The target is a winged helix-turn-helix domain-containing protein from Bacillota: MKYKDISLNPDTHEVLQREQVLDLTTKEYELLKYLLSNQKMILTREQILNHVWGKDYFGDVRTVDTHIRRLRKKLGESYIQTKIGTGYIMGDINE

The starting binder is an antibody Fv: VH: DVQLQESGPGLVKPSQSLSLTCTVTGYSITSGYDWNWIRQFPGNELEWMGYISYFGRTFYNPSLKSRISITRDTSKNQFFLQLNPVTTEDTATYYCARYDGVDGYFDYWGQGTLVTVSA VL: DIKMTQSPSLMSASPGEKVTMTCSASSSVGDVYWYQQKPRSSPKPWIYLTSNLASGVPARFSGSGSGTSYSLTISSMEAEDAATYYCQQDLSSPVTFGAGTKLEIK

This is the structural model for those sequences.
């Protein structure tokens, strides 16, 4: 799975940026994988919560936002765009 | 312009229920953000109480879990706090506030309403 | 719960003095948020994500820190800066606030 200089191998769980290994927590990895699998689509906070944490998770929705912030700190700010109030997107909708 | 305004009774007896309304203008509570209740005690300590998200999911401070309920009426663009039962320790100024998940802070606050719990 | 400890609880400064107040977390929080509150008013967003000034906040304010230790600094005190300042974390649920630092003008 690839986007710009990021590659993710779902068989090995290895994530590379510019061919260097990124060290991600389990949730950060699953979040990145979900974004990479749904490029050019707005993923709502609810969709991300249900997919990454599971439909039986009834904890704080803010965990989505804090994990996005952690992932941006590791990747850089230009990879994940915010759709204010609703969710996040990876990739350009117009392509 | 986004505005939040608290309303409800200013005096409640112990063991009864506290009920407050937040009326939101300038933004639909179903369009985004989390819609929160925060209270400030007479000693100025702030306590986050809980929220209802734009898609209707609630989450509460564990310290209040058995006593708190947050609901909404989307047709009136309002959300509500119920705290039951109350004690004199629940005397506080109650604020409603909008949470901006992107930047991690409460960007709009109501002016607050004082609720006194007294026999 | 992550406890946020603000120090000092009360301080005074003369016009033009540099002011620094601190916010400590009981465990690492990543970022903190600051609010200014004046009497009879609701808290106002002041600093977010540790170091970013909210809209309308004068440039004499700055925020810094990491891990468990954070600070708010005023490079040159002005009379209008007299207020109570609260720090907040949102990394761990529940959201928690510090007890506040009351800043008075001399």
């Amino acid at each position: 799975m690839k986007y710009k200089d990021i590659s993710l191998n779902p068989d090995t769980h290895e994530v590379l940026q510019r061919e260097q290994v990124l060290d991600l927590t389990t949730k950060e990895y699953e979040l990145l994988k979900y974004l990479l699998s749904n490029q050019k689509m707005i993923l709502t906070r609810e969709q991300i919560l249900n997919h990454v944490w599971g439909k039986d998770y009834f904890g704080d929705v803010r965990t989505v936002d804090t994990h996005i912030r952690r992932l941006r700190k590791k990747l850089g700010e230009s990879y994940i765009q915010t759709k204010i109030g609703t969710g996040y997107i990876m990739g350009d909708i117009n392509e | 312009d986004v505005q939040l305004q608290e309303s409800g009774p200013g005096l409640v007896k112990p063991s009864q229920s506290l009920s407050l309304t937040c009326t939101v203008t300038g933004y639909s509570i179903t369009s985004g953000y989390d819609w929160n209740w925060i209270r400030q005690f007479p000693g100025n300590e702030l306590e986050w109480m809980g929220y209802i998200s734009y898609f209707g999911r609630t989450f509460y401070n564990p310290s209040l879990k058995s006593r708190i309920s947050i609901t909404r009426d989307t047709s009136k663009n309002q959300f509500f706090l119920q705290l039951n039962p109350v004690t004199t320790e629940d005397t506080a100024t109650y604020y409603c506030a909008r949470y901006d998940g992107v930047d991690g802070y409460f960007d709009y606050w109501g002016q607050g309403t004082l609720v006194t719990v007294s026999a | 719960d992550i406890k946020m400890t603000q120090s000092p609880s009360l301080m005074s400064a003369s016009p033009g003095e540099k002011v620094t107040m601190t916010c400590s977390a009981s465990s690492s929080v990543g970022d903190v948020y600051w609010y200014q509150q004046k009497p009879r008013s609701s808290p106002k967003p002041w600093i977010y994500l540790t170091s970013n000034l909210a809209s309308g906040v004068p440039a004499r304010f700055s925020g810094s820190g990491s891990g468990t230790s954070y600070s708010l600094t005023i490079s040159s005190m002005e009379a209008e800066d007299a207020a109570t300042y609260y720090c907040q974390q949102d990394l761990s649920s529940p959201v928690t606030f510090g007890a506040g630092t009351k800043l008075e003008i001399k």

The site spans target helices bearing Arg45, Arg62, Asp65, Arg69 and Lys73, loops around Asp60 and Gly85, and nearby strands. Numbering runs sequentially along each chain, without an antibody scheme. All structures and binding effects here are computed, not measured. Each design is built from and compared with the parent, the best design so far.

## Heavy-chain 54

Heavy-chain Tyr54 grazes target Thr44, Arg45, Gly85 and Thr86. What does Y54K do to the interaction?

It is predicted to loosen it. Lysine hydrogen-bonds to the Gly85 backbone, but heavy-chain Tyr33 loses Gly85 and heavy-chain Phe55 loses Val61. Those losses probably outweigh the gain.

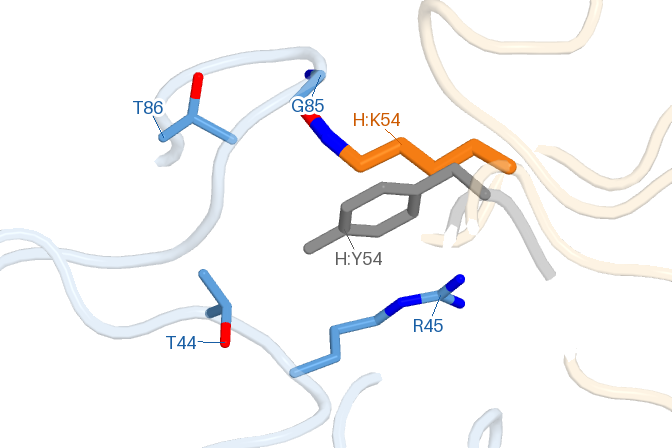
Heavy-chain Y54K, old side chain gray and new orange, with target Thr44, Arg45, Gly85 and Thr86 in blue. Only one of the repeated predictions is pictured each time, with dashes for its possible hydrogen bonds; the text follows the consensus of the predictions, so the two can differ.

## Heavy-chain 32, 55 and 59

Heavy-chain Gly32 brushes target Gly85, Phe55 rests on Glu46 and Val61, and Phe59 covers Gly59 and Asp60. Would G32T, F55I and F59R together be preferred?

No, the parent is predicted to bind far better. The variant has no reliable pose. Losing aromatic packing may contribute, but no substitution is isolated.

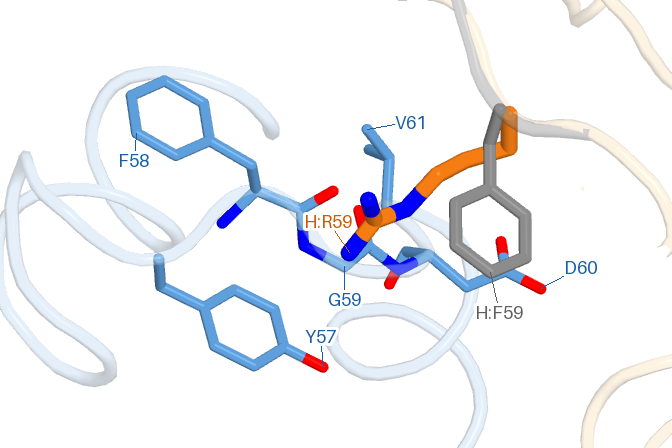
Heavy-chain F59R, overlaid on the parent's pose, by target Gly59 and Asp60.

## Heavy-chain 101

Heavy-chain Gly101 lightly touches target Asp65, Arg69 and Tyr88. What affinity change is expected from G101E?

A large predicted decrease, with no dependable pose. There may be little room for a side chain, particularly an acid near Asp65.

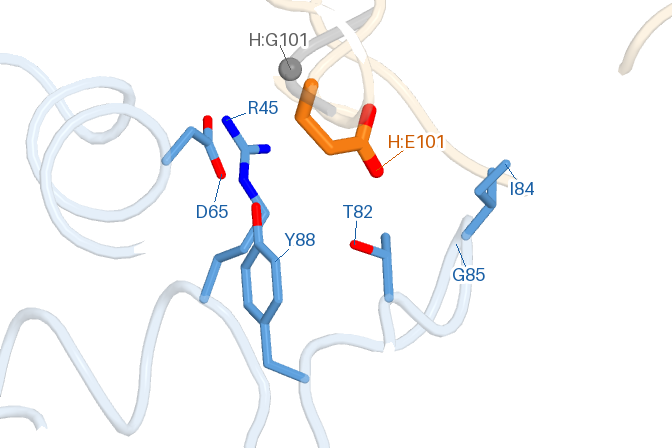
Heavy-chain G101E near target Asp65 and Tyr88.

## Light-chain 90

Light-chain Asp90 forms a salt bridge with target Arg69 and a backbone hydrogen bond to Arg62. Does D90A tighten or loosen the modelled complex?

It loosens it greatly, leaving the pose uncertain. Alanine cannot pair with Arg69, suggesting that this salt bridge anchors the interface.

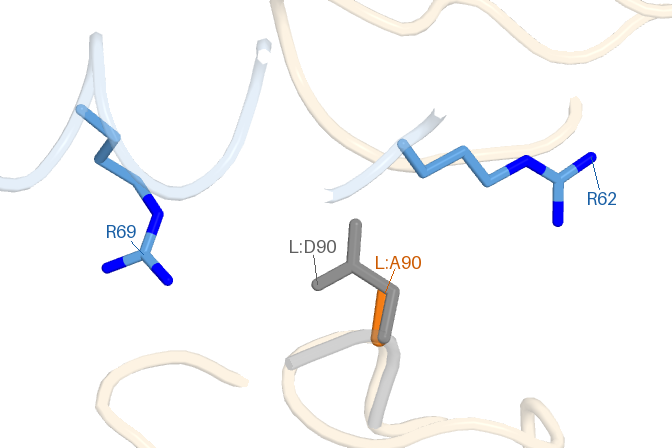
Light-chain D90A with target Arg62 and Arg69.

## Heavy-chain 34, 54 and 57

Heavy-chain Asp34 pairs with target Arg45, and Tyr54 skims Gly85. Heavy-chain Arg57 lies against Leu49, Phe58 and Val61, hydrogen-bonding to the backbone from Tyr57 to Gly59. Would you expect D34W, Y54G and R57E to destabilise the complex?

Yes, severely, and no trustworthy pose emerges. Glutamate cannot donate arginine's hydrogen bonds, though any of these substitutions could be responsible.

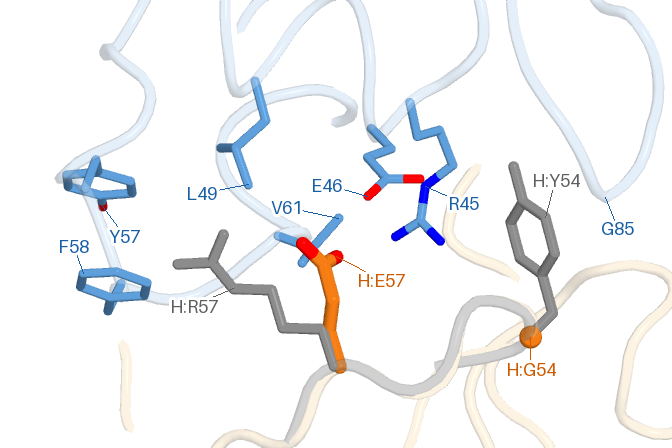
Heavy-chain R57E and Y54G, overlaid on the parent's pose, near target Arg45, Tyr57, Phe58 and Gly85.

## Light-chain 91

Light-chain Leu91 sits against target Thr66. What does L91V do to the interaction?

Nothing notable is predicted, and the parent stays. The shorter valine hardly reaches Thr66, so this packing seems to matter little.

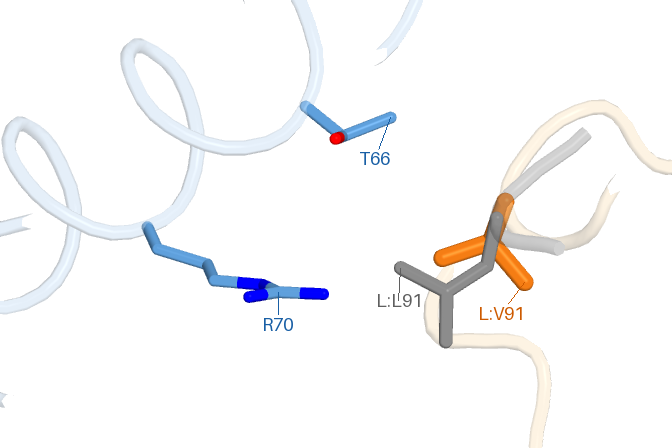
Light-chain L91V near target Thr66 and Arg70.

## Light-chain 95

Light-chain Val95 leans on target Arg62. Would V95P be preferred?

No, the two are predicted to bind about equally, so the parent remains. Proline keeps the Arg62 contact, which may suffice, although light-chain Asp90 loses its bond to Arg62 and Leu91 leaves Thr66.

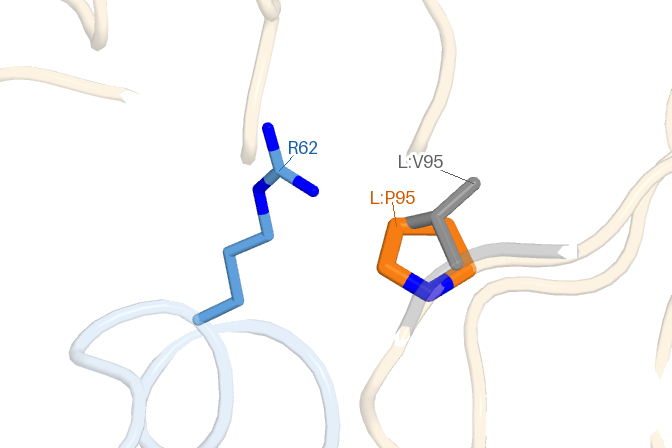
Light-chain V95P beside target Arg62.

## Heavy-chain 51 and 102

Heavy-chain Tyr51 nestles against target Asp60 and Val61, hydrogen-bonding to Asp60 and the Val61 backbone. Heavy-chain Val102 contacts Thr82. How should Y51N with V102T change affinity?

A steep decrease is predicted, without a settled pose. Asparagine may lack tyrosine's reach, but its effect cannot be separated from threonine's.

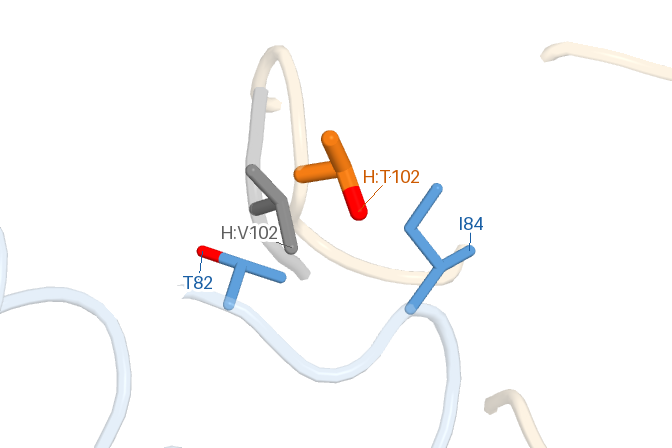
Heavy-chain V102T, overlaid on the parent's pose, with target Thr82 and Ile84.

## Heavy-chain 101, light-chain 30 and 94

Heavy-chain Gly101 sits near target Asp65, while light-chain Gly30 grazes Lys73 and Pro94 grazes Arg62. Do heavy-chain G101L and light-chain G30Y and P94I tighten or loosen the modelled complex?

They loosen it sharply, and no pose is convincing. Crowding at 101 would fit the G101E result, though the other substitutions may contribute.

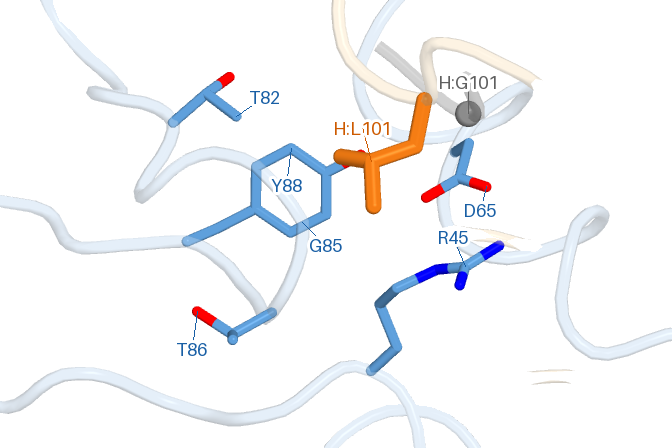
Heavy-chain G101L near target Asp65 and Tyr88.

## Heavy-chain 33 and 54, light-chain 94

Heavy-chain Tyr33 covers target Ile84 and Gly85, bonding backbone to backbone with Gly85. Heavy-chain Tyr54 brushes that loop, and light-chain Pro94 brushes Arg62. Would heavy-chain Y33N and Y54I with light-chain P94Q destabilise the complex?

Yes, heavily, in the prediction, and the pose is unresolved. Removing both rings beside Gly85 is one possible cause.

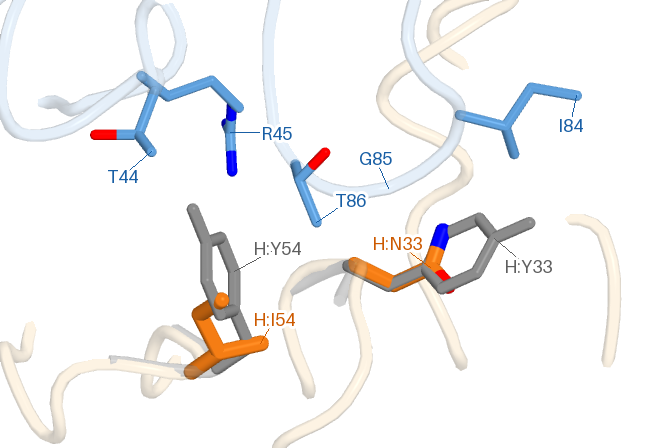
Heavy-chain Y54I and Y33N, overlaid on the parent's pose, by target Ile84 and Gly85.

## Heavy-chain 51, 54 and 57

Heavy-chain Tyr51 and Arg57 hydrogen-bond along the target's Tyr57–Val61 stretch, while Tyr54 skims Arg45. What do Y51T, Y54W and R57Y do to the interaction?

They are predicted to weaken it drastically, with no credible pose. The stretch may have lost its bonding partners, though the bulkier tryptophan could also interfere.

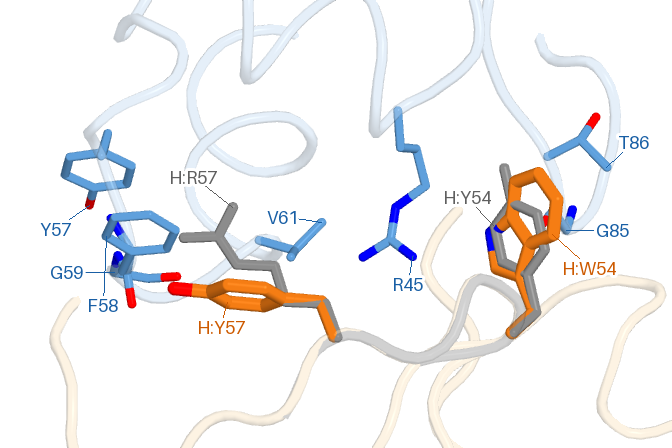
Heavy-chain R57Y and Y54W, overlaid on the parent's pose, near target Arg45, Phe58 and Val61.

## Heavy-chain 33, light-chain 30

Heavy-chain Tyr33 rests on target Ile84 and Gly85, and light-chain Gly30 just reaches Lys73. Would heavy-chain Y33H with light-chain G30Y be preferred?

Yes, it is predicted to bind better and becomes the parent. His33 keeps the Gly85 contacts but no longer packs against Ile84. Tyr30 lies against Arg70 and Lys73, whose long side chains suit an aromatic ring. That added surface may explain the gain, though neither substitution is tested alone.

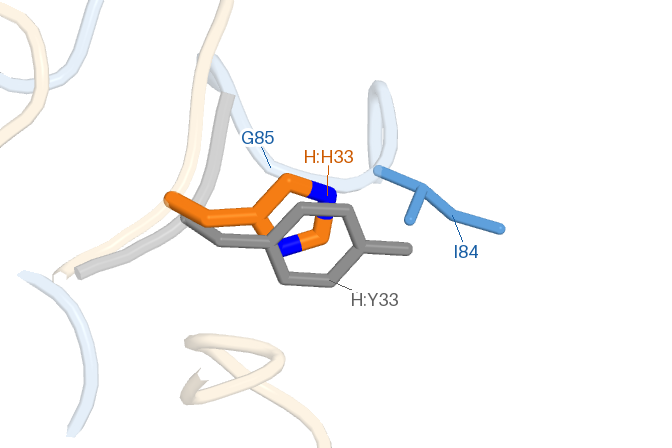
Heavy-chain Y33H with target Ile84 and Gly85.

## Heavy-chain 55

Heavy-chain Phe55 spans target Glu46 and Val61. What affinity change is expected from F55L?

A predicted decrease. Leucine keeps only Glu46, suggesting that the broader ring fits better. Elsewhere, heavy-chain Arg57 loses its bond to Tyr57 and light-chain Tyr30 loses Lys73, while heavy-chain Tyr51 gains Val61 packing and Gly101 gains a backbone bond to Arg69.

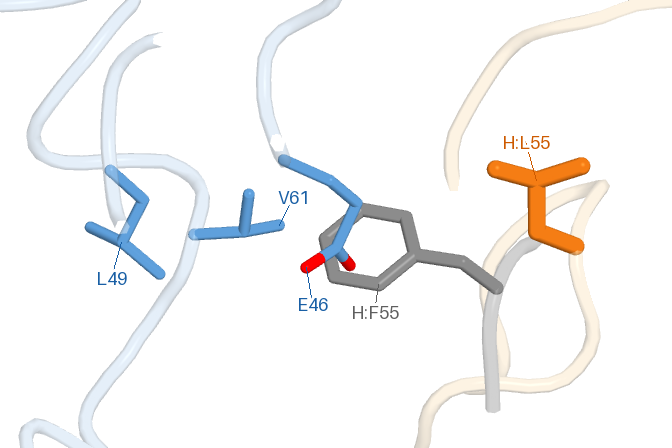
Heavy-chain F55L with target Glu46, Leu49 and Val61.

## Heavy-chain 34

Heavy-chain Asp34 makes a salt bridge with target Arg45 but lies near the like-charged Asp65. Does D34Y tighten or loosen the modelled complex?

It tightens it, and this design becomes the parent. Tyr34 packs against Val61 and Arg62 and hydrogen-bonds to Asp65. Heavy-chain Tyr51, Tyr54 and Phe55 gain packing, while His33 releases Gly85. Relieving repulsion and filling space probably outweigh the lost salt bridge.

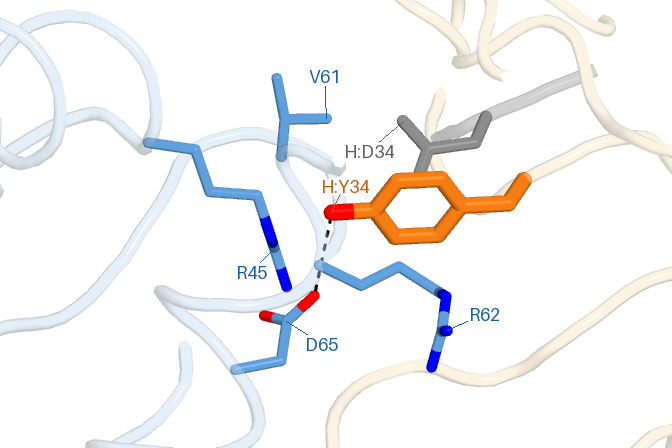
Heavy-chain D34Y among target Arg45, Val61, Arg62 and Asp65.

## Heavy-chain 33 and 53, light-chain 91

Heavy-chain His33 now grazes target Ile84, heavy-chain Ser53 has no lasting contact, and light-chain Leu91 skims Thr66 and Arg70. Would heavy-chain H33Y and S53T with light-chain L91Q destabilise the complex?

No, they are predicted to stabilise it, and all are carried forward. Tyr33 regains Ile84, Thr53 meets Val61, and Gln91 only brushes Thr66, Arg69 and Arg70. Heavy-chain Tyr34 adds packing on Asp65, while Tyr51 loses its Val61 packing and Tyr99 a bond to Arg62. New nonpolar contact may help, but credit cannot be divided.

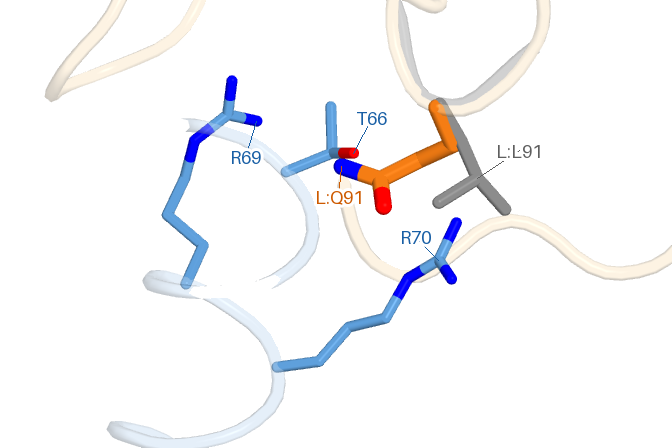
Light-chain L91Q near target Thr66, Arg69 and Arg70.

## Heavy-chain 34, 59 and 102

Heavy-chain Tyr34 engages target Val61, Arg62 and Asp65, and Phe59 covers Gly59 and Asp60. Heavy-chain Val102 contacts Thr82 and bonds through its backbone to Arg69. What do Y34A, F59N and V102D do to the interaction?

They loosen it greatly in the model, leaving no reliable pose. Each removes nonpolar surface, so the cost may be shared.

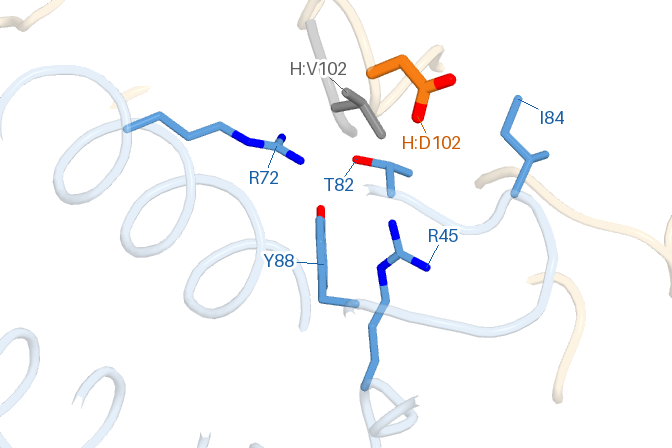
Heavy-chain V102D, overlaid on the parent's pose, near target Thr82, Ile84 and Tyr88.

## Heavy-chain 33 and 54, light-chain 93

Heavy-chain Tyr33 touches target Ile84, Tyr54 hydrogen-bonds to Arg45 and rests on Gly85, and light-chain Ser93 hydrogen-bonds to Asp60. Would heavy-chain Y33H and Y54R with light-chain S93E be preferred?

No, the parent is predicted to bind far better, and the variant's pose is indeterminate. Arginine near Arg45 and glutamate near Asp60 could each cause repulsion.

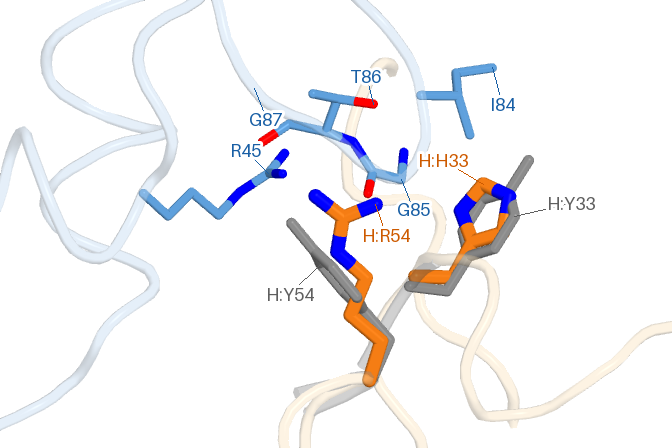
Heavy-chain Y54R and Y33H, overlaid on the parent's pose, near target Arg45, Ile84 and Gly85.

## What the predictions favor

The best design carries heavy-chain D34Y and S53T and light-chain G30Y and L91Q. It has a confidently modelled interface and is predicted to bind far better than the start: VH: DVQLQESGPGLVKPSQSLSLTCTVTGYSITSGYYWNWIRQFPGNELEWMGYITYFGRTFYNPSLKSRISITRDTSKNQFFLQLNPVTTEDTATYYCARYDGVDGYFDYWGQGTLVTVSA VL: DIKMTQSPSLMSASPGEKVTMTCSASSSVYDVYWYQQKPRSSPKPWIYLTSNLASGVPARFSGSGSGTSYSLTISSMEAEDAATYYCQQDQSSPVTFGAGTKLEIK

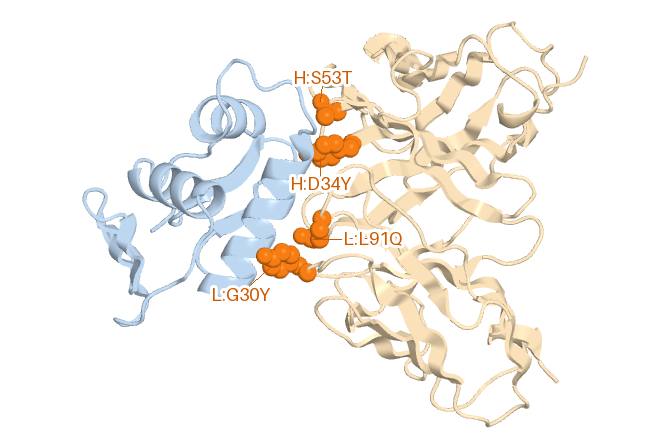
The final complex, target pale blue and binder pale orange, with side chains changed from the start as orange spheres.

The clearest evidence comes from single substitutions. In the heavy chain, the predictions favor tyrosine at 34 to bond with target Asp65, glycine at 101, phenylalanine at 55 across Glu46 and Val61, and tyrosine over lysine at 54. In the light chain, they favor aspartate at 90 facing Arg69, while 91 and 95 tolerate some change.

Combined substitutions suggest, less firmly, a light-chain aromatic at 30 against Arg70 and Lys73, and heavy-chain Tyr33 on Ile84 and Thr53 on Val61. They also support keeping heavy-chain Tyr51, Arg57 and Phe59 along the target's Tyr57–Val61 stretch.

Overall, the predictions favor aromatic packing with well-placed hydrogen bonds. They argue against crowding heavy-chain 101, removing the charge that meets Arg69, and placing like charges beside Arg45, Asp60 or Asp65.